# Mutating a minibinder against the Tir chaperone CesT

The target is the Tir chaperone protein (CesT) from Alcaligenes xylosoxydans xylosoxydans.

Target sequence: MDIATLMRDFRDATQVSFDFEPGGQVALEFADGVEVALQHDIELDLLYVYRKVGKMPDDPATRYLLLERLFLANGFDPATRAGAIAYDADAHDVLLVGKLPVRWATPESLGELISNVLRDAADIAPTLSAIRFAAVDAASAPTPDAGASGGPAGGLTYA

Starting binder sequence: RSSAALFAAALANPDAEMELDEDGILTVRIPDPDGGPDETLRLRITRRFVLDPDPDRPRYVIDVREIP

This is the structural model for those sequences.
């Protein structure tokens, strides 16, 4: 299986076309502002499916507590069955990142991964919001910059 | 339900039916396994190109919007 065949087969099964070149990326943007991104790592022939789940707080004590909870969740929490929680330090974003080897991928496994990332990120977001709400009493404003980094492909930033 | 949750549910259901028309409207029908009424939704699928300065990493946005 290569990426072009996978994308063609996915379109035939679901009527949704991810029309990107090898090594490219695409985003699905929903009317409520939810976004999920797909990115192909050409060297490893991996397809990343990822979504922002929230912002990392600026307050060091709050950040420590959040990181501890997120790290614990990466082990055995149901919300990380399909993906791993990651940190984009340039954007200060907490992400949920799923990975799919293209050579073993099917339209069904790709659709399932997209579905699971959307669902699992929604399960994590209330925990992040509750912690950030407490941190607002510590008076830090989020940085608006979305960052120009290439996302999780290549693993430039690991927490 | 939000449009993201409806789209995700359709992707996870192998019995879901999807049909895209020439106007870019995706009609999704999700059968009820207990024999109740089908859940249906209509989504407008619009492709937008991102004018990004990195020509080696082209990006597209697929805008998904539920319509009545």
């Amino acid at each position: 299986m290569d990426i072009a065949t996978l994308m063609r087969d996915f379109r035939d099964a679901t009527q949704v076309s991810f029309d990107f070149e090898p090594g490219g990326q695409v985003a699905l943007e929903f009317a409520d502002g939810v976004e999920v991104a797909l990115q192909h790592d050409i060297e490893l022939d991996l397809l990343y499916v990822y979504r922002k789940v929230g912002k990392m707080p600026d307050d060091p004590a709050t950040r420590y507590l959040l990181l501890e909870r997120l790290f614990l969740a990466n082990g055995f929490d149901p919300a990380t069955r399909a993906g791993a929680i990651a940190y984009d330090a340039d954007a200060h974003d907490v992400l949920l990142v799923g990975k799919l080897p293209v050579r073993w991928a099917t339209p069904e496994s790709l659709g399932e991964l997209i579905s699971n990332v959307l669902r699992d990120a929604a399960d994590i977001a209330p925990t992040l919001s509750a912690i950030r709400f407490a941190a607002v009493d510590a008076a830090s404003a989020p940085t608006p910059d979305a960052g120009a980094s290439g996302g999780p492909a290549g693993g430039l930033t690991y927490a | 339900r939000s449009s993201a949750a409806l789209f995700a549910a359709a992707l996870a259901n192998p019995d879901a039916e999807m049909e895209l028309d020439e106007d870019g409207i995706l009609t999704v029908r999700i059968p009820d396994p207990d024999g109740g009424p089908d859940e249906t939704l209509r989504l407008r699928i619009t492709r937008r190109f991102v004018l990004d300065p990195d020509p080696d990493r082209p990006r597209y946005v697929i805008d998904v919007r539920e319509i009545p």

All structures and binding outcomes here were predicted by computation, and none was measured.

## 1. Glu19Asn

With Glu19Asn in place, the binder was predicted to match its parent, the starting design. Both side chains, on the binder's first strand, only grazed target Gln15, so removing the charge probably mattered little. The mutation was not kept.

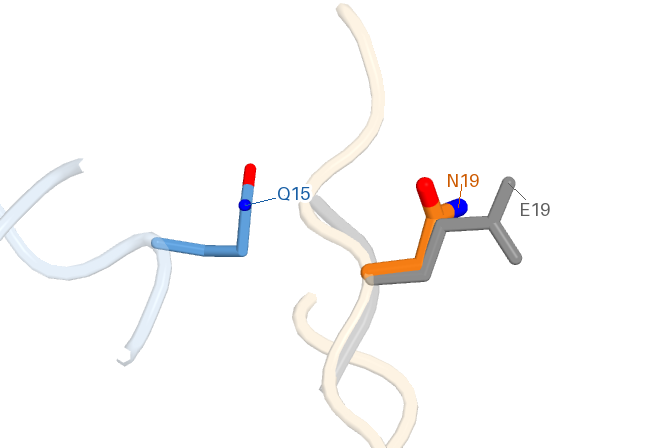
Glu19Asn beside target Gln15, with the old side chain in gray, the new one in orange and target residues in blue. Dashes in these pictures mark polar contacts in a single prediction; the text counts only contacts that most of the models share.

## 2. Asp63Glu

The computed outcome of Asp63Glu was no real change in binding. On the binder's fourth strand, aspartate had brushed target Glu29, and the longer glutamate put its negative charge close to that acid. Binder Pro58 gained contact with target Gln25 and Val26, while binder Arg59 lost its packing against Gln25. Any repulsion was apparently small or offset, and the parent stayed.

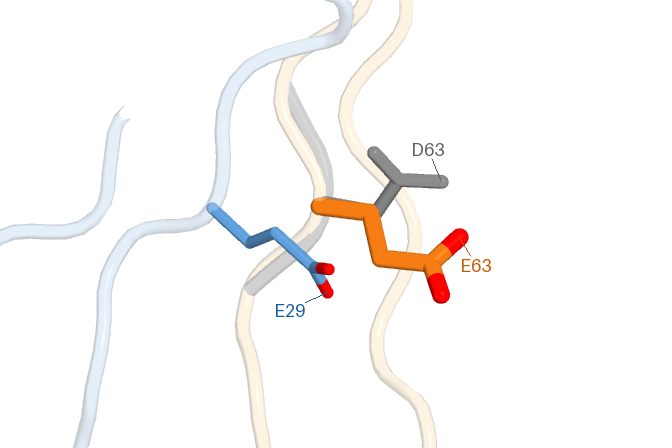
Asp63Glu near target Glu29.

## 3. Ser3Asn and Arg47Trp

The mutant carrying Ser3Asn and Arg47Trp had lower predicted affinity than the parent and was dropped. Ser3, in the binder's helix, had lightly touched target Phe30 and Ala31, while Arg47, on the third strand, had formed a salt bridge with target Asp19. The mutant could not be placed reliably on the target. Tryptophan's bulky ring may have fitted poorly, but the two mutations cannot be judged separately.

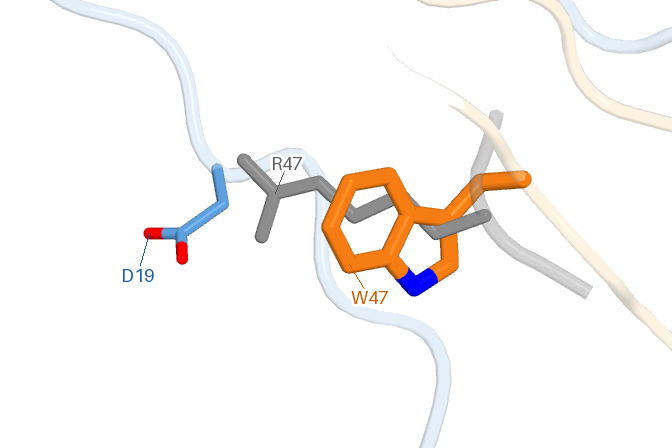
Arg47Trp near target Asp19, with the mutant laid onto the parent's pose.

## 4. Ala8Met

Ala8Met was predicted to destabilize the complex and was discarded. This helical alanine had nestled against target Ser115 and Leu118, with a backbone hydrogen bond to Ser115. The mutant's placement was uncertain. Where two helices approach this closely, there may be room for a methyl group but not for methionine.

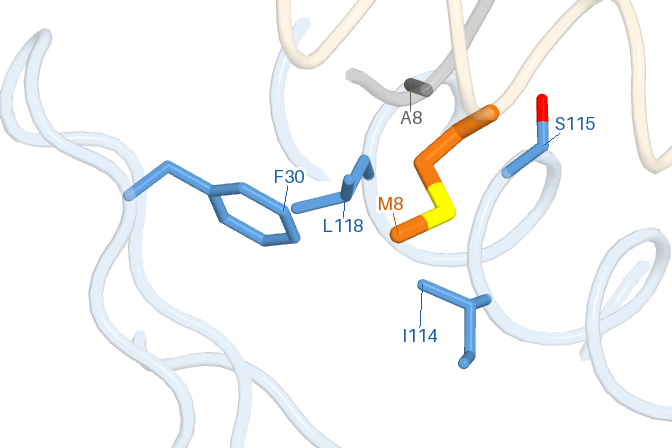
Ala8Met among target Phe30, Ile114, Ser115 and Leu118.

## 5. Val64Leu and Arg65Ser

Together, Val64Leu and Arg65Ser hurt predicted binding, so the parent stood. On the fourth strand, Val64 had made backbone hydrogen bonds with target Glu29 and Ala31 and leaned on Phe30, while Arg65 lay against Ala31. No dependable complex emerged. Leucine favors strands less than valine does and might have loosened the pairing, although the serine could also have contributed.

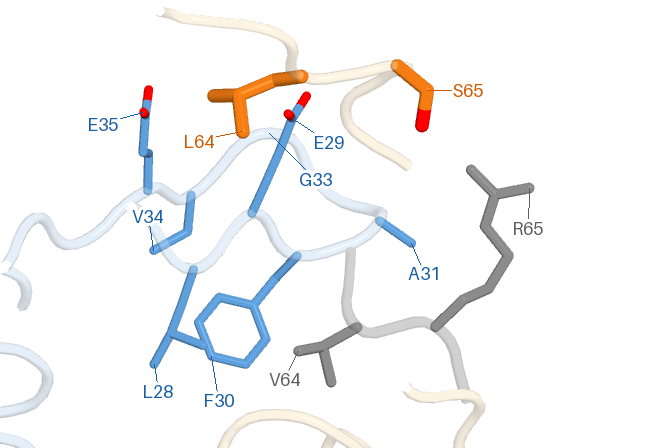
Val64Leu and Arg65Ser near target Glu29, Phe30 and Ala31, with the mutant laid onto the parent's pose.

## 6. Ala4Glu and Leu11Val

With Ala4Glu and Leu11Val in place, the binder underperformed the parent in the prediction. In the binder's helix, Ala4 had rested on target Phe30 and Val34, and Leu11 on target Gly111 and Ile114. The mutant had no well-defined position and was set aside. Either mutation could explain this, since glutamate brings charge to a nonpolar patch and valine is shorter and less suited to helices than leucine.

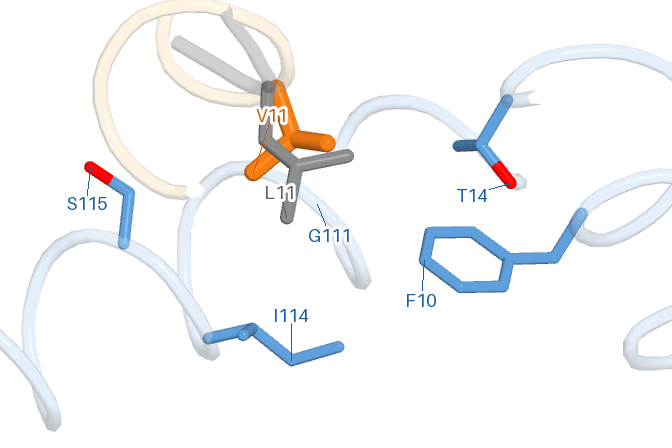
Leu11Val among target Phe10, Thr14, Gly111, Ile114 and Ser115.

## 7. Ile62Glu

The predicted outcome of Ile62Glu was a loss of binding, and it was not kept. Binder Ile62 had paired its backbone with target Ala27 and Glu29 and set its side chain against Phe18, Val26 and Leu28. The glutamate mutant did not dock convincingly, probably because burying a charge among hydrophobic residues is costly.

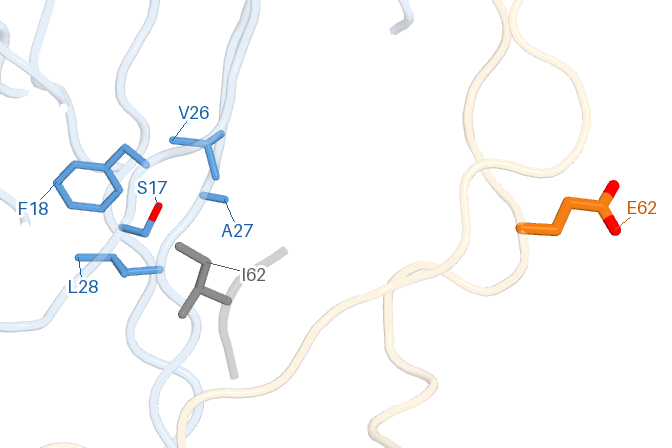
Ile62Glu near target Phe18, Val26 and Leu28, with the mutant laid onto the parent's pose.

## 8. Ile62Val

Ile62Val lowered predicted affinity relative to the parent and was also dropped. Valine keeps isoleucine's branching and hydrophobicity but is one carbon smaller, and even this left the binder's position uncertain. The patch formed by target Phe18, Val26 and Leu28 seemed to need a close fit as well as nonpolar chemistry.

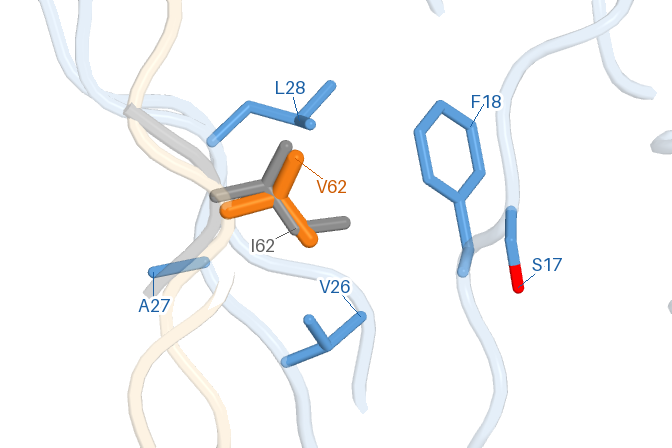
Ile62Val facing target Phe18, Val26 and Leu28.

## 9. Pro58Ser

Pro58Ser greatly stabilized the modelled complex, and this mutant became the parent. In the loop before the binder's fourth strand, proline had just skimmed target Gln25, whereas serine lay against target Pro22. Binder Phe49 also reached Pro22 and binder Arg59 hydrogen-bonded to Gln25, though binder Ala4 lost touch with target Val34. Removing proline's rigid ring may have let the loop settle onto the target.

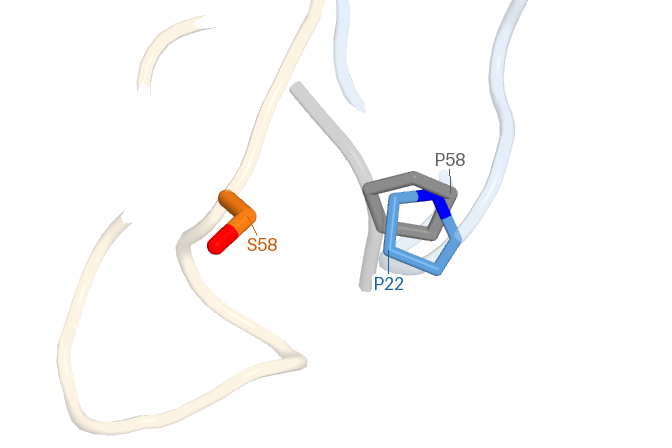
Pro58Ser beside target Pro22, with the old binder laid onto the new pose.

## 10. Arg48Pro

The Arg48Pro change badly hurt predicted binding and was discarded. Binder Arg48, on the third strand, had made a salt bridge with target Glu29, and the mutant yielded no trustworthy complex. Proline removes that charge, but it also lacks a backbone NH and distorts strands, so damage to the binder's own sheet is a plausible cause.

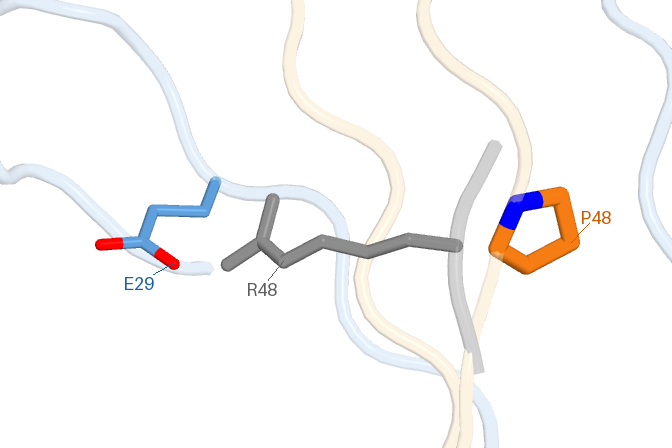
Arg48Pro near target Glu29.

## 11. Val64Asp

With Val64Asp in place, the binder was predicted to fall far behind the parent, which was retained. Valine had covered target Phe30 and made a backbone hydrogen bond with Glu29. The mutant's binding mode was unresolved. Aspartate is a poor strand former, and its charge probably suited neither the aromatic ring nor the neighboring acid.

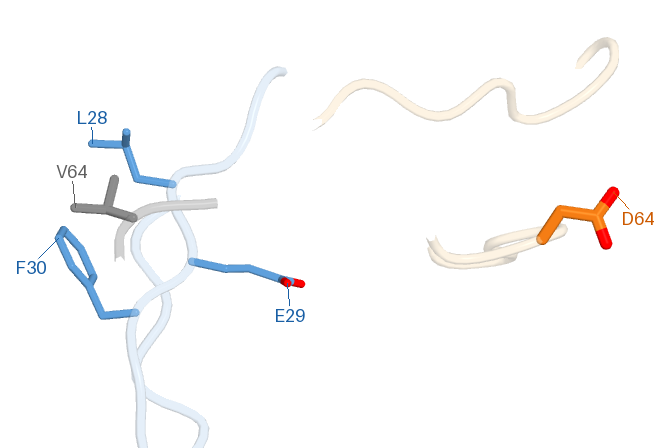
Val64Asp near target Leu28, Glu29 and Phe30, with the mutant laid onto the parent's pose.

## 12. Arg65Glu

The outcome of Arg65Glu was essentially unchanged predicted binding, and the parent stayed. Arginine had touched target Phe30 and Ala31 and hydrogen-bonded to the Phe30 backbone, whereas glutamate made no lasting contact. The binder shifted, and its Ser2 and Ala4 gained hydrogen bonds to target Asp32. Binder Leu11, Leu26 and Arg48 lost contact with target Thr14, Gln15 and Glu29, respectively. These gains and losses may have cancelled.

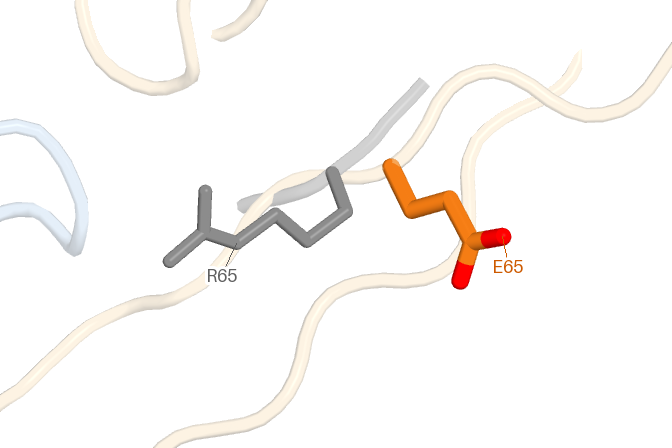
Arg65Glu, with the old binder laid onto the new pose and no target residue close enough to draw.

## 13. Leu20Arg and Arg47Ile

The mutant with Leu20Arg and Arg47Ile had higher predicted affinity and became the parent. On the first strand, Leu20 had simply touched target Gln15, while arginine hydrogen-bonded to its backbone. Position 47 traded the salt bridge with target Asp19 for hydrophobic contact with Val16 and Phe18.

The binder also moved, bringing its Ser2 to target Asp32 and its Ser3 to Phe30. Binder Leu11, Arg48 and Phe49 lost contact with target Thr14, Glu29 and Pro22, respectively. Both new side chains appeared to suit their surroundings, but neither can be credited alone.

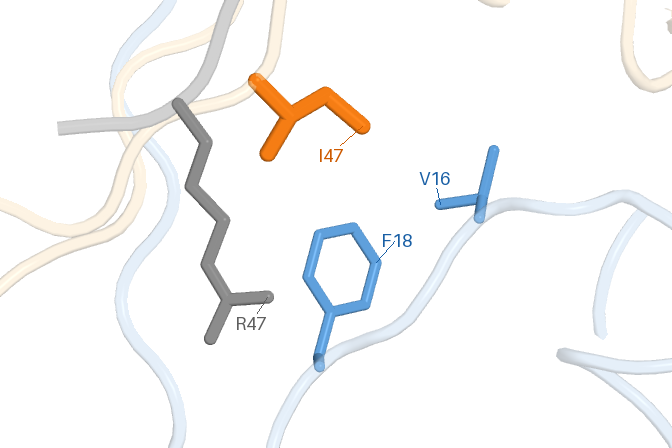
Arg47Ile against target Val16 and Phe18, with the old binder laid onto the new pose.

## 14. Ile62Trp

Ile62Trp severely destabilized the predicted complex and was not kept. In the shifted parent, Ile62 lay against target Phe18, Leu28 and Phe30, its backbone now paired with Glu29 and Ala31. The mutant found no credible placement. Tryptophan was probably too large, which, alongside the valine and glutamate results, suggested a site selective for both size and chemistry.

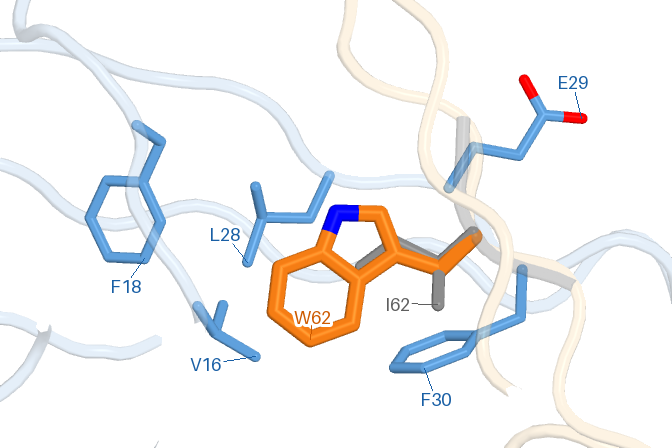
Ile62Trp among target Val16, Phe18, Leu28 and Phe30.

## 15. Leu11Ser and Asp63Glu

Combining Leu11Ser and Asp63Glu sharply hurt predicted binding, so neither was carried forward. Binder Leu11 had sat against target Phe10, Gly111 and Ile114, and binder Asp63 against target Ala31. The mutant could not be positioned with confidence. Losing leucine's hydrophobic bulk is the likelier cause, since Asp63Glu alone had been neutral, although that was in a different pose.

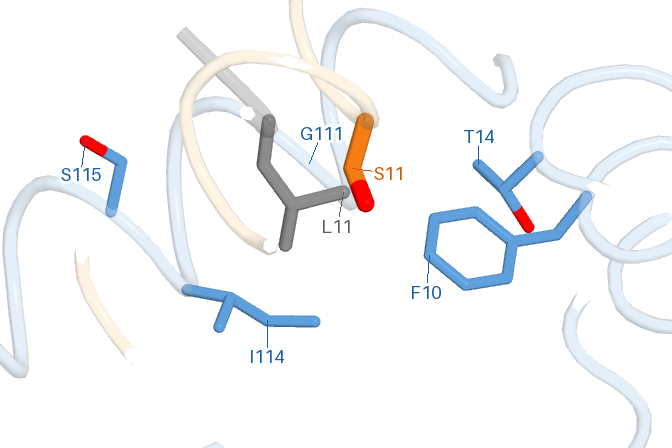
Leu11Ser among target Phe10, Thr14, Gly111, Ile114 and Ser115.

## 16. Ala10Phe

With Ala10Phe in place, the binder was predicted to outperform the parent and replaced it. This helical alanine had made no consistent contact, but phenylalanine reached target Thr14. The added nonpolar contact seemingly outweighed the loss of binder Arg20's hydrogen bond to the backbone of target Gln15.

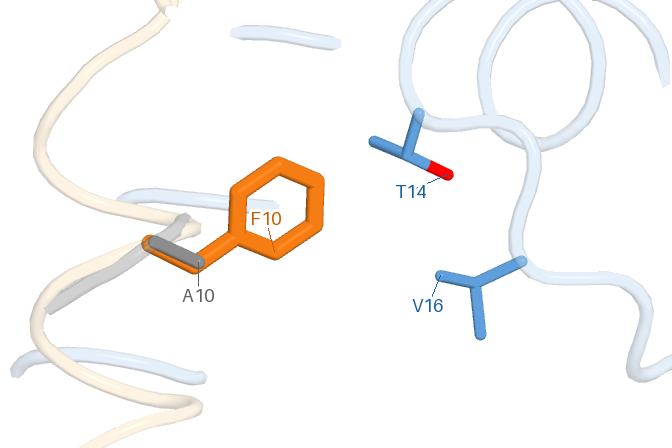
Ala10Phe beside target Thr14 and Val16.

## 17. Arg20Ile

The computed outcome of Arg20Ile was a large loss of binding, and arginine was retained. It had still been hydrogen-bonding to target Gln15, which isoleucine could only lean against. Binder Met18 and Leu26 lost contact with Gln15, and binder Ile47 with target Phe18, although binder Pro14 reached target Glu108. In this pose, the hydrogen bond may have helped hold the surrounding contacts together.

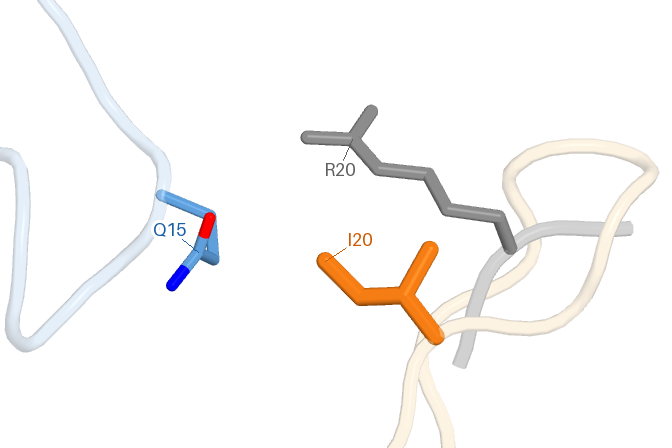
Arg20Ile beside target Gln15.

## 18. Thr40Ser

Thr40Ser left predicted affinity level with the parent's and was not adopted. Neither side chain, on the binder's third strand, kept contact with the target. Binder Arg20 regained its hydrogen bond to the backbone of target Gln15, without evident benefit.

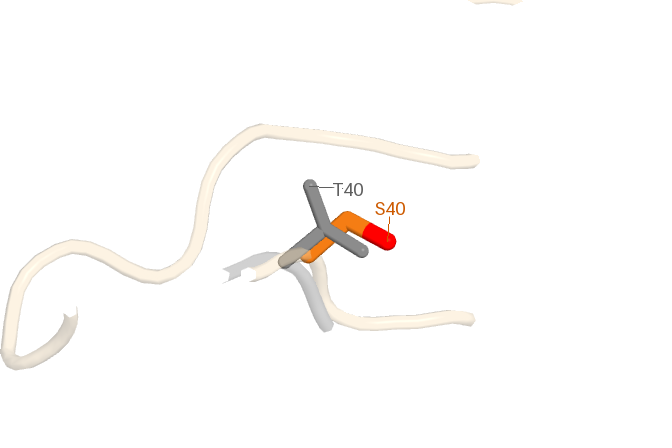
Thr40Ser, with no target residue close enough to draw.

## The final design

The best design was mutant 16, which carried Ala10Phe, Leu20Arg, Arg47Ile and Pro58Ser. It was predicted to bind far better than the starting design, with a confidently modelled interface.

Final binder sequence: RSSAALFAAFLANPDAEMERDEDGILTVRIPDPDGGPDETLRLRITIRFVLDPDPDRSRYVIDVREIP

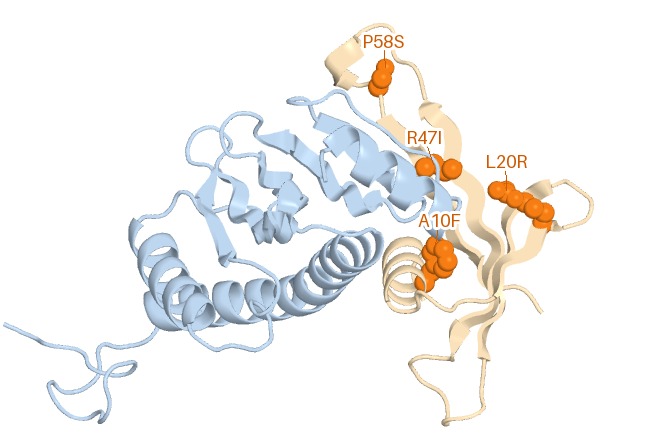
The final complex, with the target in pale blue, the binder in pale orange and side chains that differ from the start as orange spheres.

## What this target wants from a binder

The predictions favored a binder strand paired with the target's strand edge. In the final design, binder Tyr60 and Ile62 made backbone hydrogen bonds along target Ala27, Glu29 and Ala31, while their side chains covered Phe18, Val26, Leu28 and Phe30. Isoleucine was preferred at position 62 over smaller, larger and charged alternatives.

They also favored a largely nonpolar helix face on the binder: small Ala4 against target Phe30 and Val34, aromatic Phe7 against Val16 and Phe30, small Ala8 against Ser115 and Leu118, aromatic Phe10 against Thr14, and Leu11 against Phe10, Gly111 and Ile114.

Around this core, the favored design had hydrophobic Ile47 against target Val16 and Phe18, hydrogen-bonding Arg20 at target Gln15, and serine rather than proline at loop position 58. Binder residues 2 to 4 hydrogen-bonded to target Asp32, and binder Arg59 formed a salt bridge with target Glu29.

The predictions argued against extra bulk at binder positions 8 and 62, acids at 62 and 64, proline at 48, isoleucine at 20 and, less certainly, smaller side chains at 11.